User: What is the target, and where does the nanobody sit on it?

Expert: It is the bacterial ribonuclease VapC. The site centers on an acidic cluster, with nonpolar side chains nearby and arginine-bearing loops around it. All structures and outcomes here are computed, and none has been checked by experiment.

User: These are the sequences, numbered sequentially rather than by an antibody scheme.

Target: MIALDTNILVYAHRGEMPLHPQAKALLIELVRSGRPWALPWACVHEFLVVVTQTVFRPPSTLAQAFDAIEAIVATGTAQLIGEGPRHLARLREQVERSGITGSRLFDARIAAICLANGVKELWSIDRDFSRFPDLKVVNPLVR

Starting nanobody: DVQLQASGGGSVQAGGSLRLSCVASQNLGLFHSVGWYRQVPGSQRERVALIRFVRIYYAGSVEGRFTISRDNAKNSIYLQMNNLKPEDSAVYYCRAGLVHIYWGQGTQVTVSS

Predicted starting complex, target first:
């Protein structure tokens, strides 16, 4: 099972993004495959923040942003994953094994959530996503 | 084509401050990441600070001293550099990440002891 990073959702949502058609097609293919895939709640929250910012012209409304997430949830193929009771310990483990600083804790948060839920592959276009020993980061929009 | 224009470099005594500016020719929302790198002659460019959606990265050597920000209306990215040290002396480049990586021209920062 793979997880999607926020950037895939933003690209699929905003038509002006350079890889919008590829991100949208990827999401459609994930849903049509019928295979479960993971969506971290932290990435849902980040999506809602990002697409409603004035950096987008016009910004998505909160209603539009929620509708986009609700459409994904309605497919029944996305497993929403989050912090469990042992998250703090899992997070500490990832920070220590990766040697990252506090400014990279969001990446460590995503890695800890993924690994705690048995997800070892994150799909992301982010070239600057931090490296974690047990999490493979793959860009699905570029060969 | 994307153009990035960096400015605000200069000479300053150790402990001083500088503010770098970078103006993009396109809307900053089209870039997944925007920020600053620096290069000392003979070395590779190193990452200083990036805005990656809601995720802000700082190099360990500058964390707590440097602050990255942006002004979406002006298509501009800023780096506030406080408590500067001689080892911060470098050419600073703004960078925008998309399918390709786009670089501005460098602006020199020189910190004397």
């Amino acid at each position: 099972m793979i997880a999607l990073d926020t950037n895939i959702l933003v690209y699929a949502h905003r038509g002006e993004m350079p890889l919008h058609p590829q991100a949208k097609a990827l999401l459609i293919e994930l849903v049509r495959s019928g295979r479960p895939w993971a969506l971290p709640w932290a990435c849902v929250h980040e999506f809602l923040v990002v697409v409603t910012q004035t950096v987008f012209r016009p910004p998505s409304t909160l209603a539009q942003a929620f509708d986009a997430i609700e459409a994904i949830v309605a497919t029944g193929t996305a497993q929403l994953i989050g912090e469990g009771p042992r998250h703090l310990a899992r997070l500490r483990e990832q920070v220590e094994r990766s040697g990252i600083t506090g400014s990279r804790l969001f990446d460590a948060r995503i890695a800890a959530i993924c690994l705690a839920n048995g997800v070892k592959e994150l799909w992301s276009i982010d070239r600057d996503f931090s490296r974690f020993p047990d999490l493979k980061v793959v860009n699905p929009l570029v060969r | 084509d994307v153009q990035l224009q960096a400015s605000g470099g200069g000479s300053v005594q150790a402990g001083g401050s500088l503010r770098l500016s970078c103006v993009a020719s396109q809307n900053l929302g089209l870039f997944h990441s925007v920020g600053w790198y620096r290069q000392v002659p003979g070395s590779q460019r190193e990452r200083v600070a990036l805005i990656r959606f809601v995720r802000i990265y700082y190099a360990g050597s500058v964390e707590g001293r440097f602050t990255i920000s942006r002004d979406n209306a002006k298509n501009s990215i800023y780096l506030q550099m406080n408590n500067l040290k001689p080892e911060d002396s470098a050419v600073y480049y703004c960078r925008a990440g998309l399918v390709h990586i786009y670089w501005g021209q460098g602006t020199q920062v020189t910190v004397s002891s």

Substitutions are in the nanobody, and each variant is compared with the template, the best design so far. What about F53->H/Y58->G in CDR2? F53 rests against target T6, N7, V10 and V50, and Y58 hydrogen-bonds to the backbone of target S103.

Expert: The pair is predicted to be severely damaging, leaving no reliable binding mode. Histidine may be too polar for that patch, and glycine gives up a whole ring, but their effects cannot be separated.

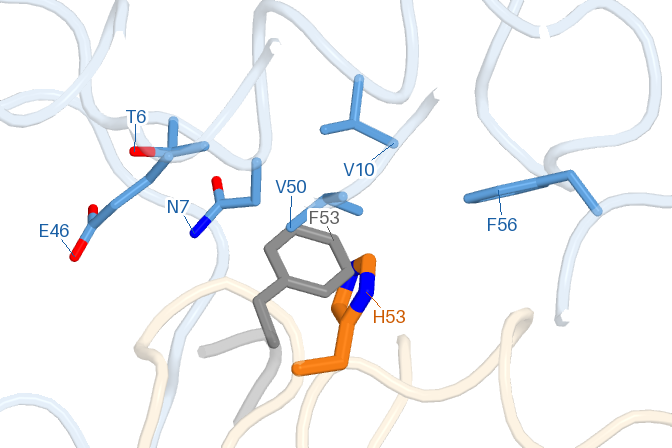
F53->H near target T6, N7, V10 and V50, with the old side chain gray, the new one orange and target residues blue. Here and below, any dashes link polar atoms that lie close in one sampled model; the text follows the consensus of the predictions, so the two can differ.

User: And L28->K/R55->N? L28 in CDR1 grazes target V55, while R55 in CDR2 forms salt bridges with target D5, E46 and D107.

Expert: The calculation strongly disfavors it and cannot place the nanobody with confidence. A short, neutral asparagine probably cannot stand in for arginine among those carboxylates.

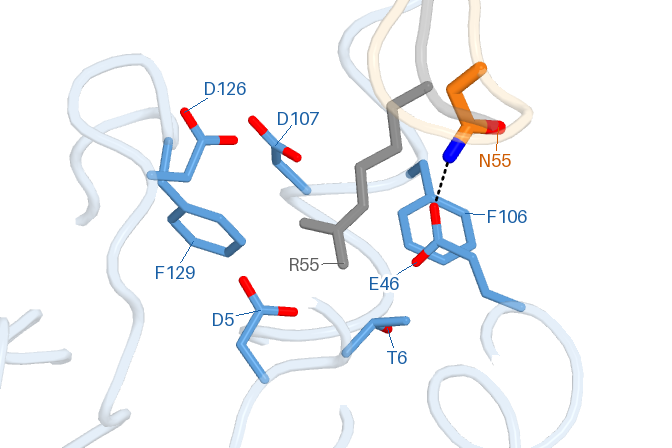
R55->N with target D5, E46, F106 and D107.

User: How does F53->Y/R55->Y fare? These residues cover the target's V10/V50 patch and acidic cluster, respectively.

Expert: It is far inferior by the score, with an uncertain pose. The added hydroxyl at 53 may crowd the patch, and tyrosine at 55 supplies no positive charge.

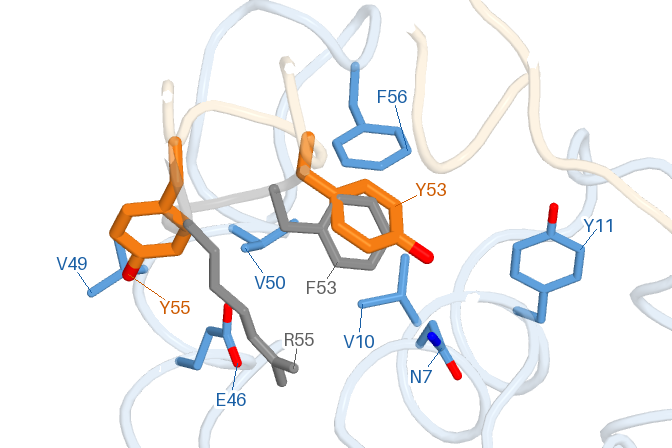
F53->Y/R55->Y with target N7, V10, E46 and V50.

User: Consider L30->A/R52->Y/R95->K. L30 leans on target E16, R52 in CDR2 pairs with target D107 and D126, and R95 in CDR3 pairs with target D128.

Expert: This is predicted to impair binding greatly, and no dependable complex emerges. Losing the charge at 52 is a plausible cause, though it is not isolated.

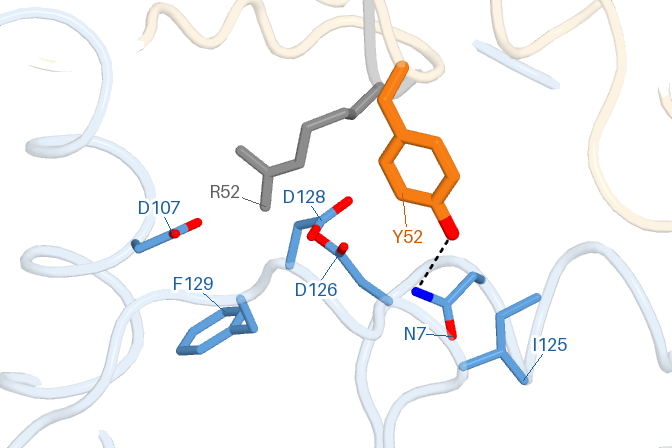
R52->Y with target D107, D126 and D128.

User: What about R55->L/I56->V/Y58->K? R55 reaches the target's acids, I56 brushes target S103, and Y58 bonds to that serine's backbone.

Expert: The prediction is much weaker binding, without a settled pose. Leucine is hydrophobic and likely leaves the carboxylates unpartnered, while the other substitutions may add to the loss.

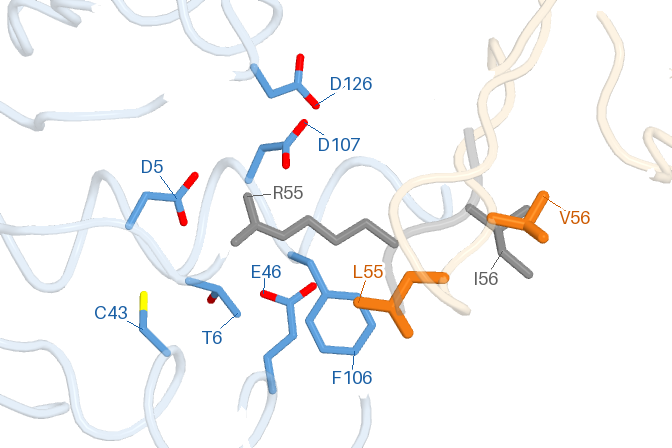
R55->L/I56->V with target D5, E46, F106 and D107.

User: In CDR3, what does G97->F/V99->E do? G97 has no stable contact, while V99 touches target L19 and makes a backbone hydrogen bond to target R127.

Expert: It is predicted to be advantageous and becomes the template. F97 lies against R127, whereas E99 only skims L19 and lacks the backbone bond. Nanobody H32 gains a hydrogen bond to target N7, and L30 leaves target E16. The ring may help by covering the arginine, but neither substitution is tested alone.

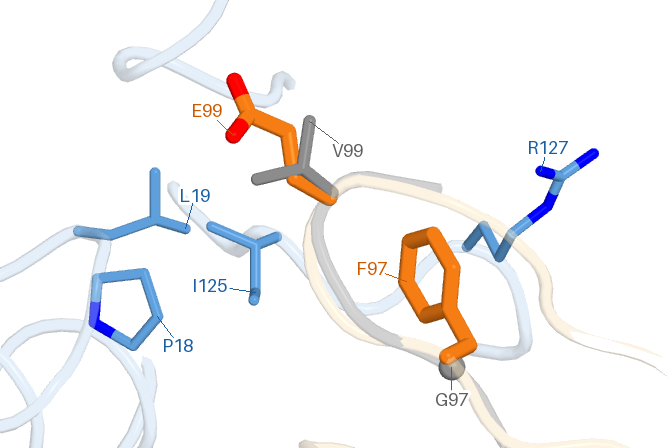
G97->F/V99->E with target P18, L19 and R127.

User: And R55->Y/Y57->F? R55 retains its salt bridges in this template, and Y57 lies along target R104.

Expert: The pair is heavily disfavored by the calculation, and its placement is unreliable. Position 57 loses only a hydroxyl, so the missing charge at 55 is the likelier explanation.

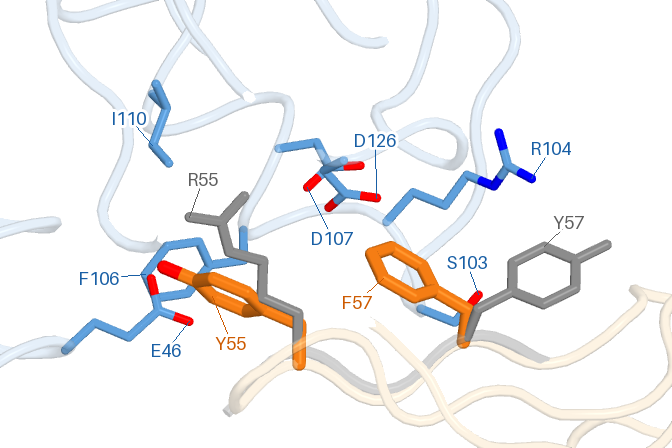
R55->Y/Y57->F laid onto the template's pose, with target E46, R104, F106 and D107.

User: What of F53->M/R55->N? F53 now also touches target Y11, and R55 meets target F106 alongside the acids.

Expert: It is predicted to be very damaging, with no trustworthy pose. Methionine stays nonpolar but lacks a flat ring. Every variant replacing R55 has fared this way, which points to that arginine despite the accompanying substitutions.

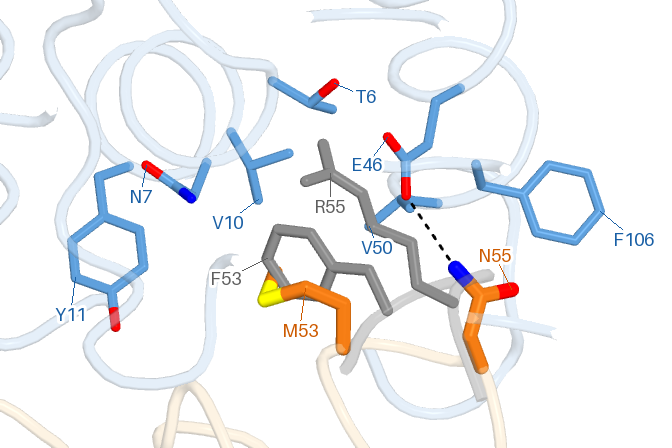
F53->M/R55->N with target V10, Y11, E46 and V50.

User: How about L28->W/V54->Y/R95->H? L28 is at the edge of target V55. V54 contacts target E46, V49 and F106, with a backbone hydrogen bond to E46, and R95 pairs with target D128.

Expert: This one is inferior by the score. W28 stays peripheral. Y54 touches target V49, V50 and Q53 and hydrogen-bonds to Q53, but gives up E46 and F106. H95 loses the salt bridge, and nanobody F53 loses target T6. Tyrosine may be too bulky for valine's niche.

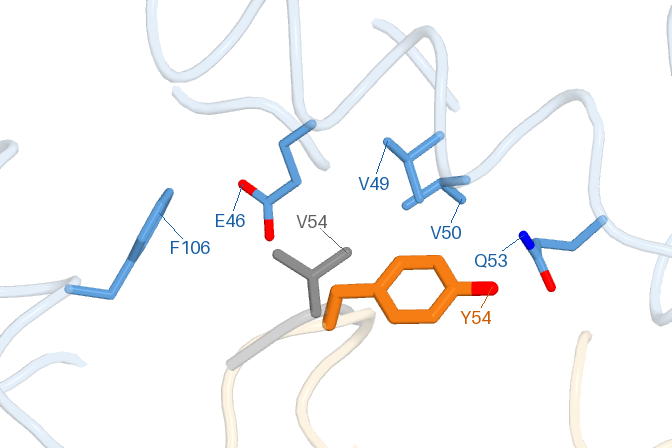
V54->Y with target E46, V49, V50, Q53 and F106.

User: And V34->I/L98->N/I101->T? V34 makes no lasting contact, L98 touches target Y11, P18 and L19, and I101 grazes target R127.

Expert: These are predicted to improve binding, and all carry forward. I34 stays off the target, N98 keeps only P18, and the nanobody's T101 remains marginal. In CDR1, N27 switches its hydrogen bond from target V55 to target R57, L30 regains target E16, and H32 loses target N7. The contacts do not clearly explain the gain.

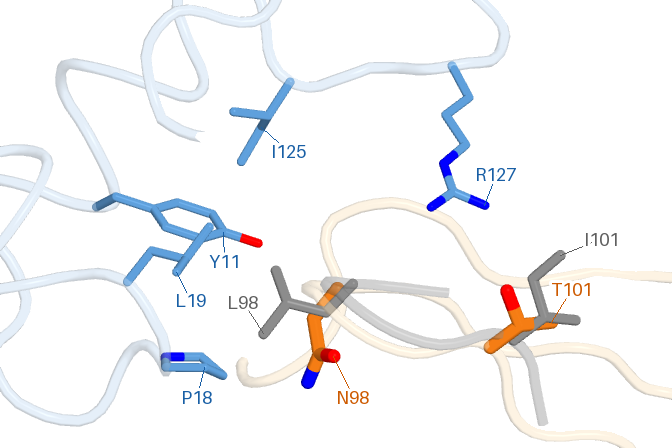
L98->N/I101->T with target Y11, P18, L19 and R127.

User: What happens with S33->T/R52->G? S33 hydrogen-bonds to target D128, and R52 bridges target D107 and D126.

Expert: Binding is predicted to weaken sharply, and the pose becomes indeterminate. Threonine keeps a hydroxyl, so suspicion falls on glycine, which removes the charge and may loosen CDR2.

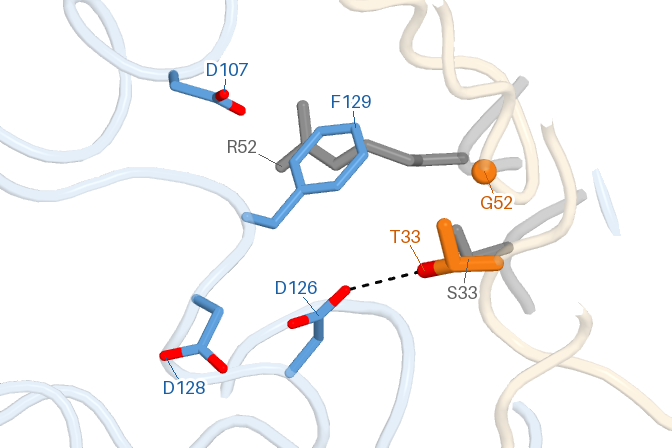
S33->T/R52->G with target D107, D126 and D128.

User: And N27->L/G29->S/R52->K? N27 bonds to target R57, G29 lies just within reach of target M17, V55 and F56, and R52 pairs with D107 and D126.

Expert: The variant is far inferior by the score. K52 keeps the D126 salt bridge and bonds to the backbone of target D128, but misses D107. L27 loses its hydrogen bond, S29 presses on V55 and F56, and nanobody V54 loses its bond to target E46. Arginine's broad guanidinium may span the aspartates in a way lysine cannot.

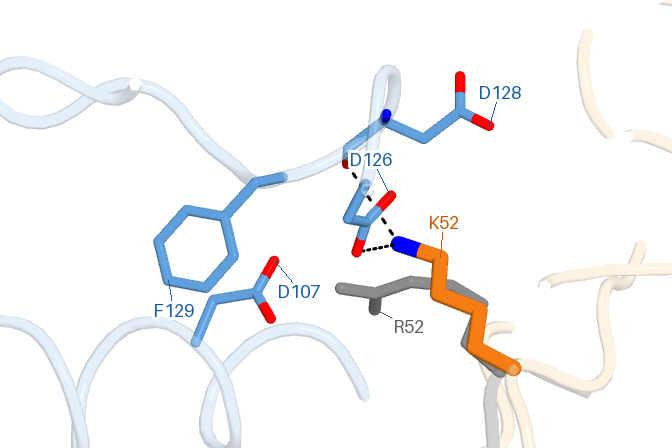
R52->K with target D107, D126 and D128.

User: What about G29->N/Y58->W? G29 sits close to target V55 and F56, and Y58 bonds to the backbone of target S103.

Expert: It is predicted to be highly damaging, with no credible docking. Both residues grow, so crowding at either position could be responsible.

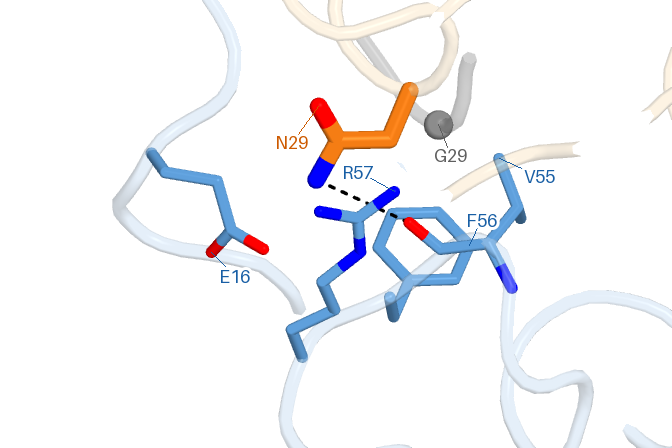
G29->N with target E16, V55, F56 and R57.

User: How does R95->K/T101->D do? R95 pairs with target D128, and the nanobody's T101 brushes target R127.

Expert: It is favored by the calculation and becomes the template. D101 forms a salt bridge with R127. K95 gives up D128 and sits near the like-charged R127, while nanobody S33 loses its bond to D128 and H32 regains target N7. The new ion pair plausibly outweighs the losses, though the substitutions are not separated.

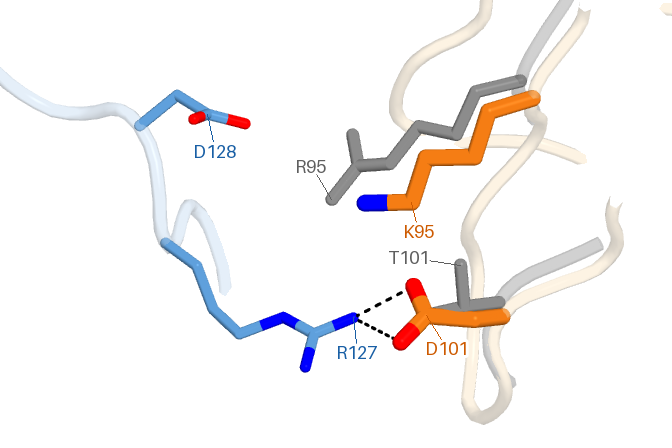
R95->K/T101->D with target R127 and D128.

User: And H32->F/K95->R? H32 nestles against target N7, I125 and D126, and K95 is near target R127.

Expert: This is predicted to impair binding severely, and no pose is convincing. Earlier templates accommodate R95, so phenylalanine is the likelier culprit, being larger than histidine and unable to hydrogen-bond with those polar neighbors.

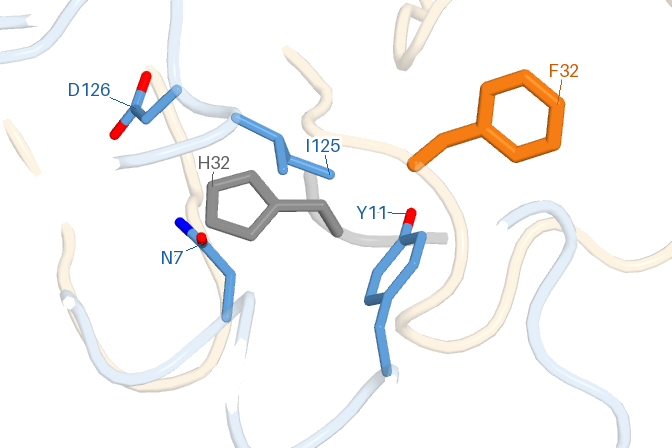
H32->F with target N7, Y11, I125 and D126.

User: What does L50->V/N98->R give? L50 lies against target D128, and N98 against target P18.

Expert: The calculation disfavors it. V50 hardly reaches D128, R98 still touches P18 without finding a salt bridge, and nanobody N27 loses its bond to target R57. The shorter side chain at 50 may leave a gap.

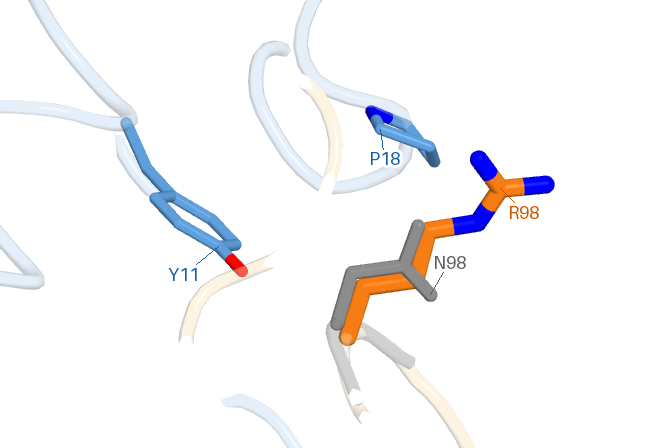
N98->R with target Y11 and P18.

User: And L28->G/F97->V? L28 skims target V55, and F97 covers target R127.

Expert: The pair is predicted to weaken binding. G28 remains peripheral, and V97 only grazes R127. Nanobody E63 and R70 lose hydrogen bonds to target T101 and Q53, respectively. This fits a useful role for the ring at 97, although glycine could also unsettle CDR1.

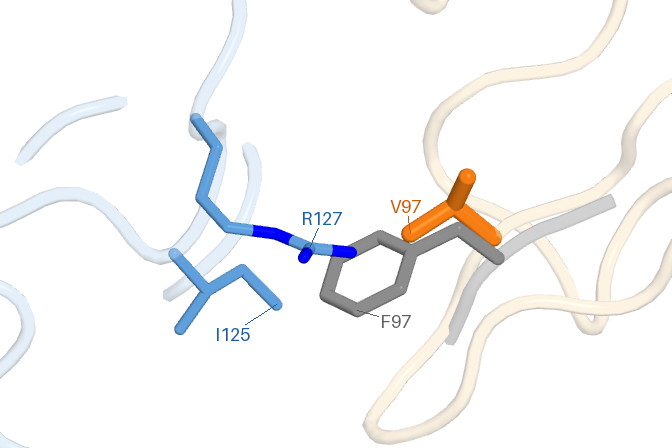
F97->V with target I125 and R127.

User: Which design is best overall?

Expert: It is the template carrying V34->I/R95->K/G97->F/L98->N/V99->E/I101->D. It is far superior to the start by the score, and its interface is predicted with confidence.

Final nanobody: DVQLQASGGGSVQAGGSLRLSCVASQNLGLFHSIGWYRQVPGSQRERVALIRFVRIYYAGSVEGRFTISRDNAKNSIYLQMNNLKPEDSAVYYCKAFNEHDYWGQGTQVTVSS

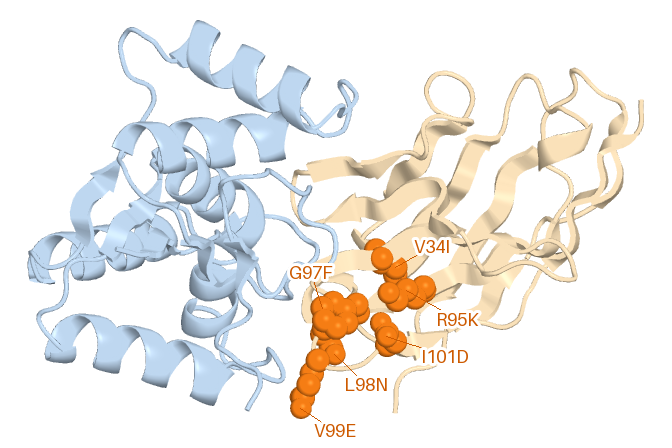
The whole final complex, with the target pale blue, the nanobody pale orange and side chains that differ from the start as orange spheres.

User: What does this target want from a binder?

Expert: The predictions favor a CDR2 core with arginine at 55 for target D5, E46 and D107, and arginine at 52 for target D107 and D126. Between them, they favor phenylalanine at 53 on the target's V10/V50 patch and a compact valine at 54 beside target V49 and F106. Nanobody H32, L50 and N27 support that core with a polar ring, a full-length leucine and a hydrogen bond to target R57.

The predicted gains all involve CDR3, where an aromatic residue at 97 and an acid at 101 appear to suit target R127. The calculations argue against replacing either CDR2 arginine, even with lysine at 52, against swapping F53 or Y58, and against more bulk at 29, 32 or 54. Every variant combines substitutions, so each of these single-position preferences is an inference.